The target was an XRE family transcriptional regulator from Bacillota.

Target sequence: MKGTLETIRIAKGYSQSEMARKLEIPTSTYYVYETGKRKVPMDIAEKVSKILGEDINDIFLPATFTVSKTKTNHTA

Starting nanobody, numbered sequentially along the chain: EVQLVESGGGLVQAGGSLRLSCAASGSPVSTNTVGWYRQAPGKQRVVVASIFPDGFKYYSNSVKGRFTISRDNAKNTVYLQMNSLKPEDTAVYYCWLINSGDELYWGQGTQVTVSS

Predicted structure:
């Protein structure tokens, strides 16, 4: 099962290397964050939220992808 | 080598419809995530819709309910049906593909202009 961060990244057309470059971290570091092998620091999580245009909670909570993956400012 | 060719853009009145096509070669649309983004002059590109290999579809909030993404695996082509078009939908629309090696490809784009 793909993680929510990976699914949102791919849905928005970003490669892992593009995400890493925007975050100014190595691609290998981004990979371990995205796969859950390392806890994501809050400052990285905030930058990811800004890059993807999604709420941190929508990105970093587990999901079965049963909700629309639309760009939202908040689910209300 | 992966190539994506968009077509189907044009000038249309508000409320009208267009269907965009993205013909892919060099990689199958069935096993990769394929989608569309758009870019208006002076603005950042924004995702419009995407379709995953398993058939899951993503739509941005601004287009959901109006746009439908689909694919024809036999023709290696992805479509974007755009209904109820609005002037704010005016942009260059680009098809994109992310393969299993995390490589991202874009086409050259097709212009969509919606007049009031």
């Amino acid at each position: 099962m793909k993680g929510t961060l990976e699914t949102i990244r791919i849905a928005k057309g970003y490669s892992q290397s593009e995400m890493a470059r925007k975050l100014e971290i190595p691609t290998s570091t981004y990979y371990v964050y995205e796969t859950g092998k390392r806890k994501v620091p809050m400052d990285i999580a905030e930058k990811v939220s800004k890059i993807l245009g999604e709420d941190i909670n929508d990105i970093f909570l587990p999901a079965t992808f049963t909700v629309s993956k639309t760009k939202t400012n908040h689910t209300a | 080598e992966v190539q994506l060719v968009e077509s189907g853009g044009g000038l249309v009145q508000a409320g009208g419809s267009l269907r965009l096509s993205c013909a892919a070669s060099g990689s199958p649309v069935s096993t990769n995530t394929v989608g569309w983004y758009r870019q208006a002059p002076g603005k950042q590109r924004v995702v419009v819709a995407s379709i995953f290999p398993d058939g899951f579809k993503y739509y941005s909030n601004s287009v959901k309910g109006r746009f439908t993404i689909s694919r024809d695996n036999a023709k290696n082509t992805v479509y974007l049906q755009m209904n109820s078009l609005k002037p704010e939908d005016t942009a260059v629309y680009y098809c994109w593909l992310i393969n299993s090696g995390d490589e991202l490809y874009w086409g050259q784009g097709t212009q969509v202009t919606v007049s009031s």

All structures and outcomes described here were computed, and none was measured in an experiment.

The first variant, D102L, changed the binder's Asp102 in CDR3, which formed a salt bridge with the target's Arg9, lay against Ser15 and Gln16, and hydrogen-bonded to the Gln16 backbone. Following D102L, predicted binding was reduced, and the starting design remained the baseline. The variant could not be placed reliably, but leucine probably suffered from having neither charge nor side-chain hydrogen bonds to offer this polar patch.

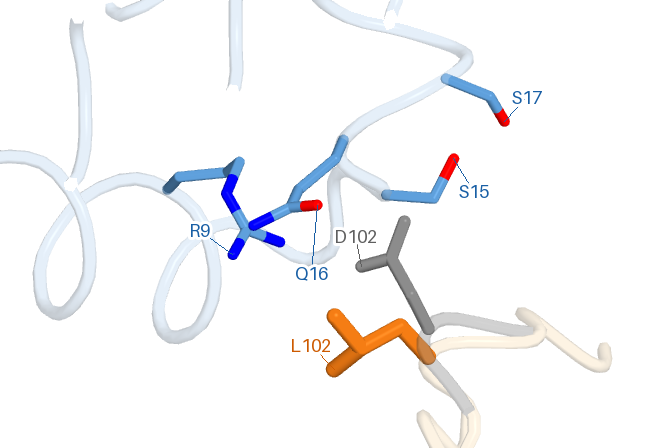
D102L laid onto the baseline pose near the target's Arg9, Ser15, Gln16 and Ser17, with the old side chain gray, the new one orange and target residues blue. Here and below, any dashes link polar atoms that lie close in one sampled model; a bond that most other predictions lack is treated as absent in the text.

Y58E replaced a CDR2 tyrosine that rested on the target's Ala11 and hydrogen-bonded to Lys12. With Y58E, the modelled binder appeared to bind less tightly, so tyrosine stayed. No dependable pose emerged. Glutamate might have paired with Lys12, but losing the ring's broad surface apparently mattered more.

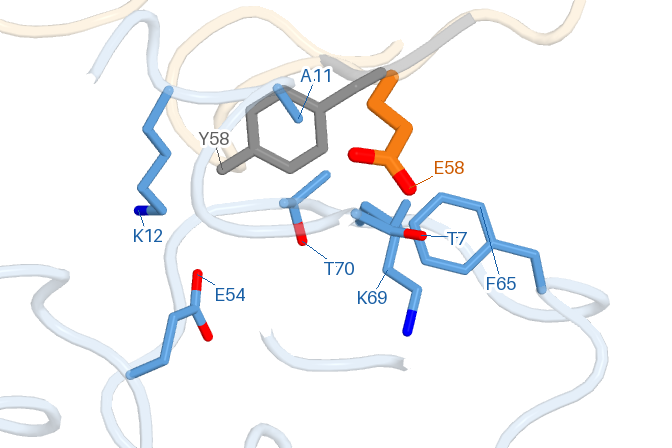
Y58E overlaid on the baseline pose, with target residues including Ala11, Lys12 and Glu54.

Y58G removed that same side chain from Ala11 and Lys12 altogether. The predicted effect was weaker binding, and the mutation was dropped. Its pose was uncertain, though glycine would leave nothing to cover Ala11 and could also loosen the binder's backbone.

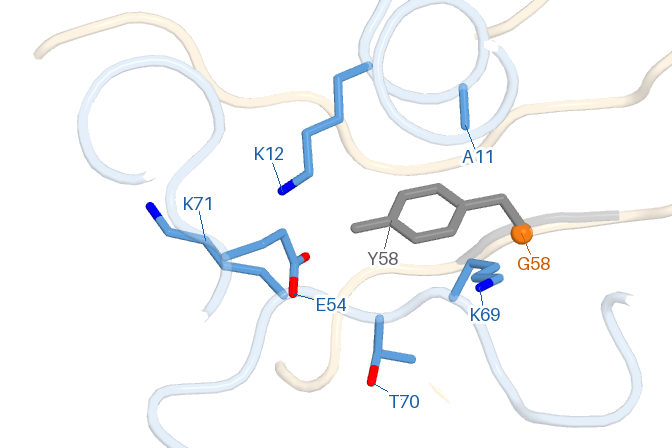
Y58G superimposed on the baseline pose near the target's Ala11, Lys12 and Glu54.

Y58W put a larger aromatic group where tyrosine met Ala11 and Lys12. For this variant, predicted affinity decreased relative to the baseline, which was retained. With no trustworthy pose, the reason could only be inferred: tryptophan's double ring may have been the wrong size or shape.

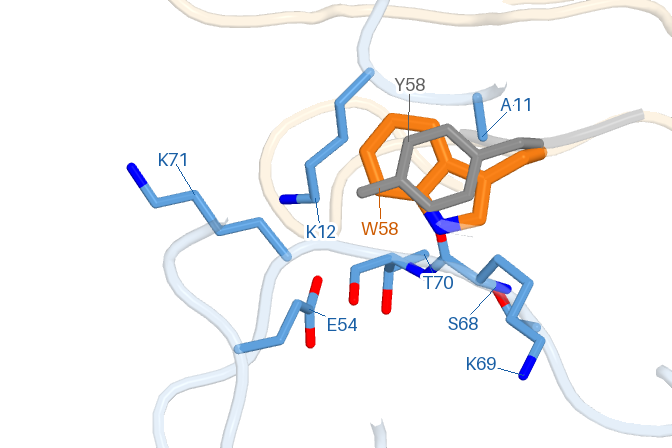
Y58W laid onto the baseline pose, with target residues including Ala11, Lys12 and Glu54.

T33V altered the CDR1 threonine that sat against the target's Ile10. Following T33V, computed binding was greatly enhanced, and this variant became the baseline. Valine still touched Ile10, while the binder's Phe56 and Tyr58 gained contact with the target's Met1. Valine has nearly threonine's shape, with a methyl replacing the hydroxyl, so it probably made a better partner for the nonpolar isoleucine.

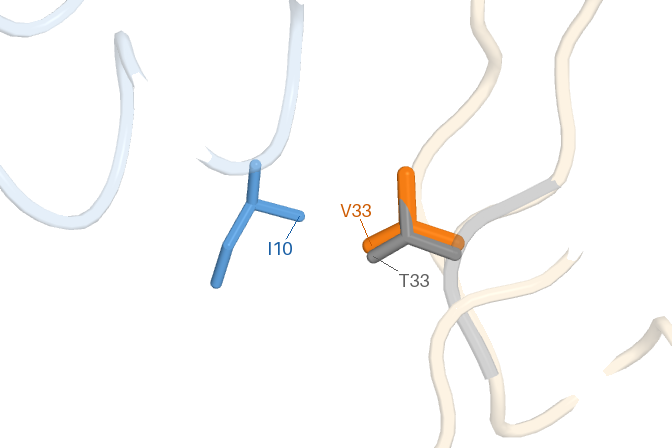
T33V beside the target's Ile10.

F52L exchanged the CDR2 phenylalanine that spanned the target's Thr7, Ile10 and Ala11. With F52L, the binder was predicted to bind far less tightly, and phenylalanine was kept. The complex could not be modelled with confidence. Leucine is also hydrophobic, but it probably could not cover this helical surface as the flat ring had.

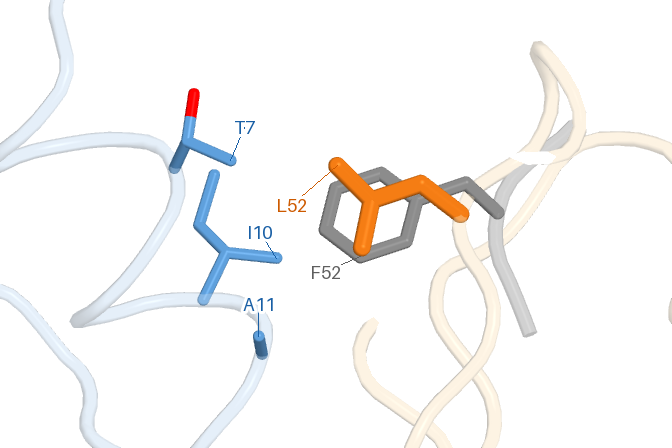
F52L with the target's Thr7, Ile10 and Ala11.

L104E changed a CDR3 leucine that only grazed the target's Gly13, Ser15 and Glu18. The expected effect was much weaker binding, so the baseline stood. No reliable pose was found, but a carboxylate so close to Glu18 would plausibly be repelled.

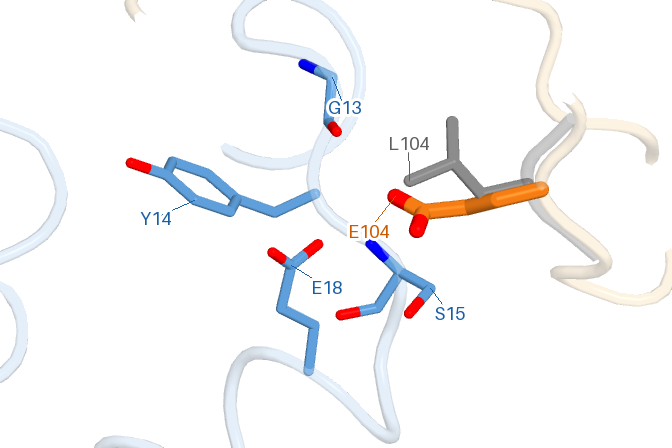
L104E overlaid on the baseline pose near the target's Gly13, Tyr14, Ser15 and Glu18.

Y58F removed the hydroxyl from the binder's Tyr58, which now lay against the target's Met1, Ala11 and Lys12 and still hydrogen-bonded to Lys12. The variant's predicted affinity roughly matched the baseline, and it was not adopted. Phenylalanine kept the same packing without the hydrogen bond, suggesting that the six-membered ring did most of the work.

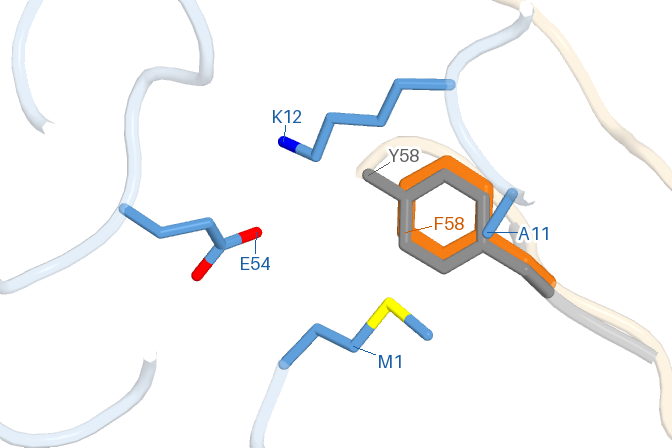
Y58F among the target's Met1, Ala11, Lys12 and Glu54.

W96Y replaced the CDR3 tryptophan that covered the target's Ala11, Lys12 and Gly13, where a helix gives way to a loop. Following W96Y, predicted binding was sharply reduced, and tryptophan stayed. The pose was unresolved. Glycine leaves the backbone exposed to a broad ring, and tyrosine may have been too small to cover this turn.

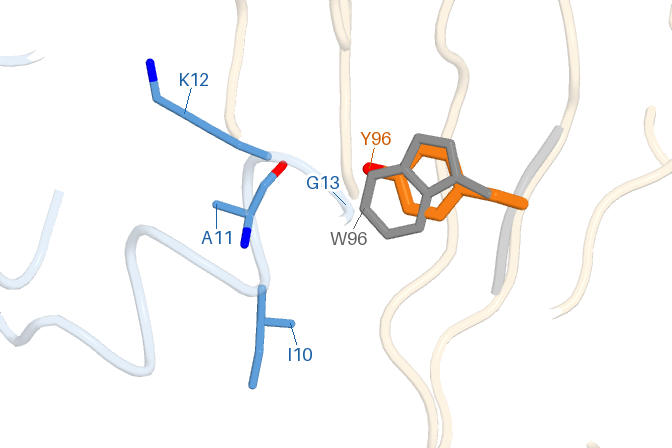
W96Y superimposed on the baseline pose near the target's Ile10, Ala11, Lys12 and Gly13.

D102H substituted the binder aspartate that paired with the target's Arg9 and contacted Ser15 and Gln16, including the latter's backbone. With D102H, the modelled binder appeared to bind much less tightly, and the mutation was discarded. It yielded no convincing pose. Histidine can form hydrogen bonds, but like leucine it is bulkier than aspartate and lacks the negative charge, so polarity alone seemed insufficient.

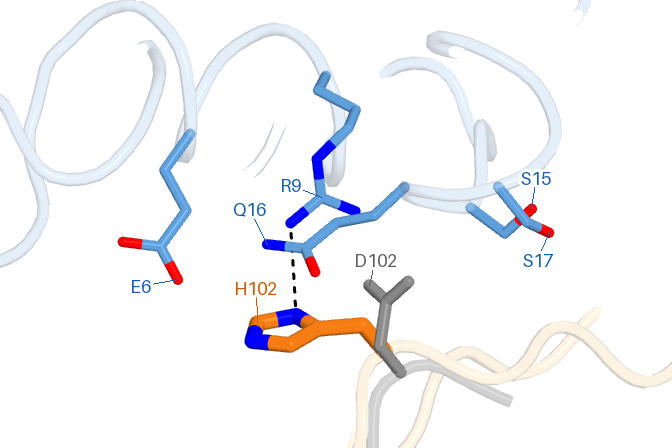
D102H shown with the target's Glu6, Arg9, Ser15, Gln16 and Ser17.

L104K placed lysine where the binder's leucine brushed the target's Gly13, Ser15 and Glu18. The computed effect was stronger binding, and L104K joined T33V in the baseline. Lys104 formed a salt bridge with Glu18 and a hydrogen bond to the Gly13 backbone. Nearby, the binder's Asp102 gained a hydrogen bond to the Ser17 backbone, and its Ile98 picked up Tyr14 while losing Ile10. A long, positively charged side chain apparently suited the spot where glutamate had fared poorly.

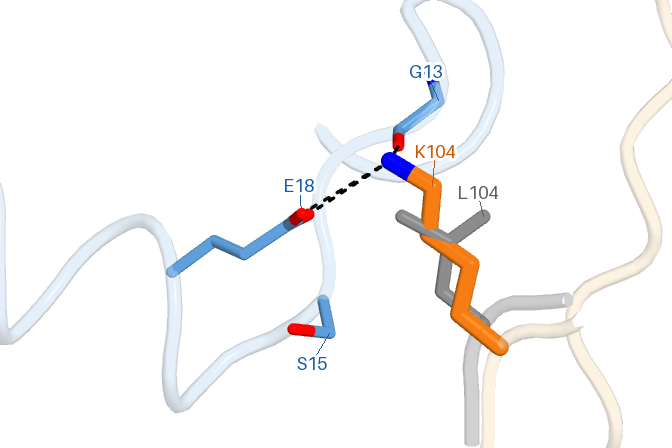
L104K with the target's Gly13, Ser15 and Glu18.

I98L moved the branch point of a CDR3 side chain that touched the target's Gly13 and Tyr14. Computed affinity increased relative to the baseline, and the mutation was carried forward. Leu98 lay against Ile10 and Ser15 instead, perhaps because branching farther from the backbone helped it reach Ile10. The binder's Asp102 lost its salt bridge with Arg9, hinting that aspartate's value lay at least partly in its backbone hydrogen bonds.

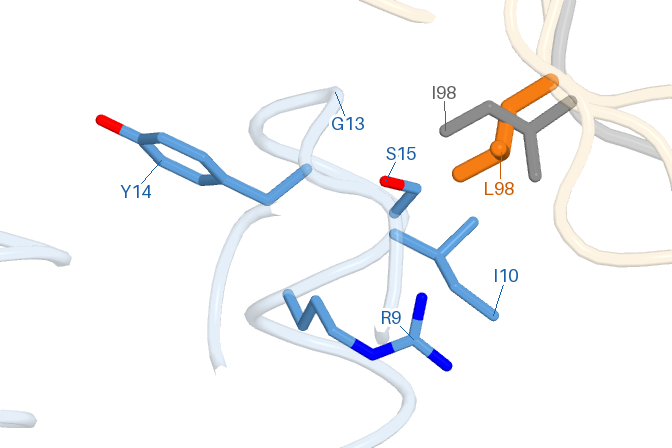
I98L near the target's Arg9, Ile10, Gly13, Tyr14 and Ser15.

K104V replaced the binder lysine that linked the target's Glu18 and Gly13 backbone. Following K104V, predicted binding was reduced, so lysine remained. Valine touched only Ser15. Short and uncharged, it could make neither polar interaction, which probably explained the decline.

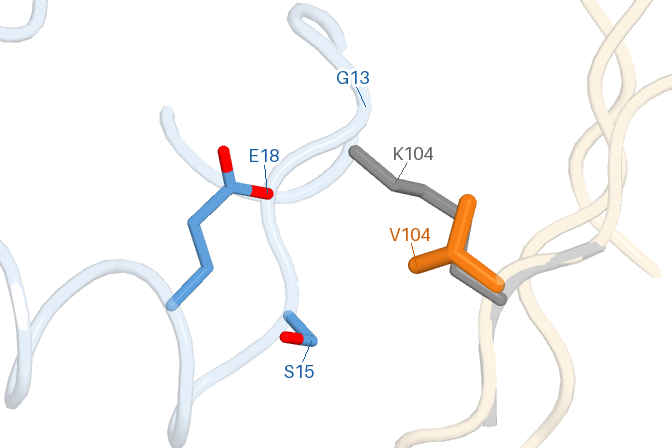
K104V beside the target's Gly13, Ser15 and Glu18.

P28S changed a CDR1 proline with no consistent target contact. With P28S, the binder was expected to bind about as tightly, and the baseline was left alone. Serine made no lasting contact either, so any added loop flexibility seemed to matter little.

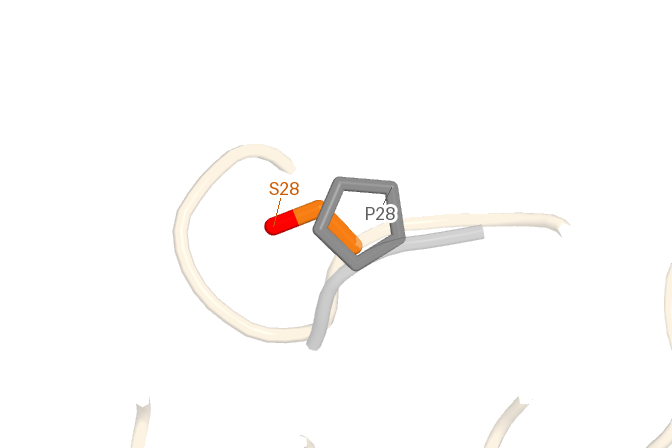
P28S, with no target residue close enough to be drawn.

Y58A trimmed the binder's Tyr58, which by then lay against the target's Met1, Ala11 and Lys12 without its earlier hydrogen bond. The predicted effect was far weaker binding, and tyrosine was retained. Alanine only skimmed Ala11, and the binder's Phe56 lost contact with Met1. The ring therefore seemed to support its neighbor's packing as well as its own.

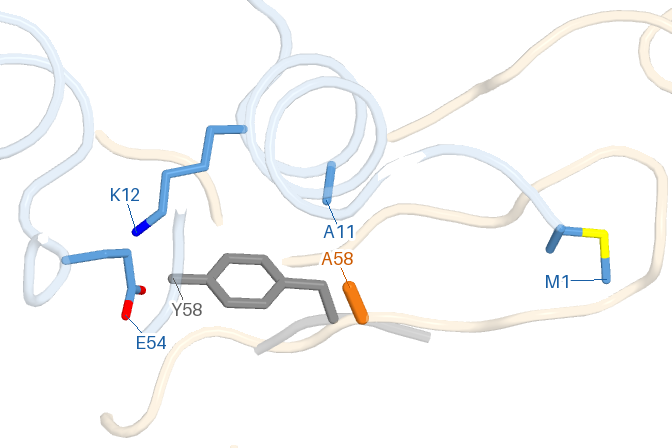
Y58A with the target's Met1, Ala11, Lys12 and Glu54.

K104Y put an aromatic side chain in place of the binder lysine bonded to the target's Gly13 backbone and Glu18. The variant's predicted affinity fell far below the baseline, and it was set aside. No credible pose was obtained. Tyrosine could not form the salt bridge, and its rigid ring may also have crowded the site.

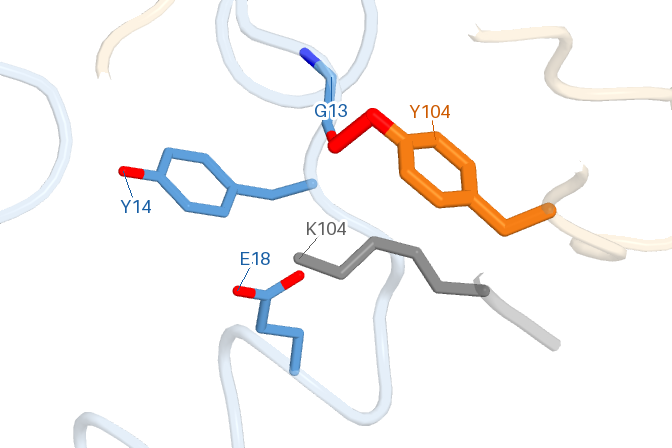
K104Y shown with the target's Gly13, Tyr14 and Glu18.

The best design overall was T33V+I98L+L104K. It was predicted to bind far better than the starting nanobody, although confidence in its modelled interface was only moderate.

Final sequence: EVQLVESGGGLVQAGGSLRLSCAASGSPVSTNVVGWYRQAPGKQRVVVASIFPDGFKYYSNSVKGRFTISRDNAKNTVYLQMNSLKPEDTAVYYCWLLNSGDEKYWGQGTQVTVSS

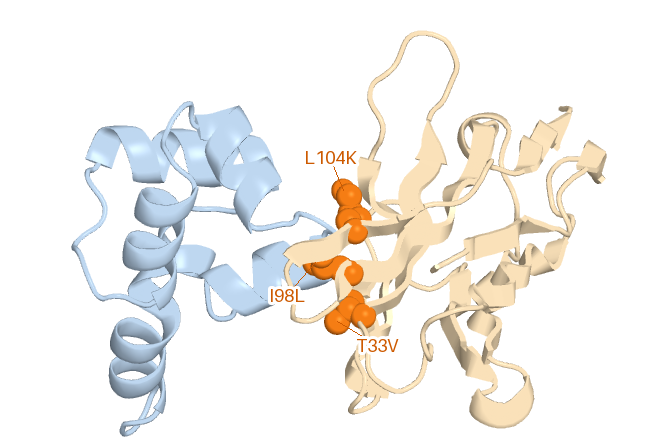
The whole final complex, with the target pale blue, the binder pale orange and the side chains changed by T33V+I98L+L104K as orange spheres.

The predictions favored a binder that covered the target's Thr7 to Gly13 stretch with closely fitting nonpolar groups. On the binder, that meant valine at 33 and leucine at 98 against Ile10, phenylalanine at 52 across the helix, and tryptophan at 96 over Lys12 and Gly13. Position 58 called for tyrosine or phenylalanine against Met1, Ala11 and Lys12. The binder's Val47, Ser50 and Phe56 also made contact, but were never varied.

Beside this patch, the predictions favored charged side chains: aspartate at binder position 102 to meet the target's Gln16 and Ser17 backbone, and lysine at 104 to reach Glu18 and the Gly13 backbone. They argued against smaller side chains at 52 and 96, either losing or enlarging the ring at 58, leucine or histidine at 102, and acidic, aromatic or short nonpolar residues at 104.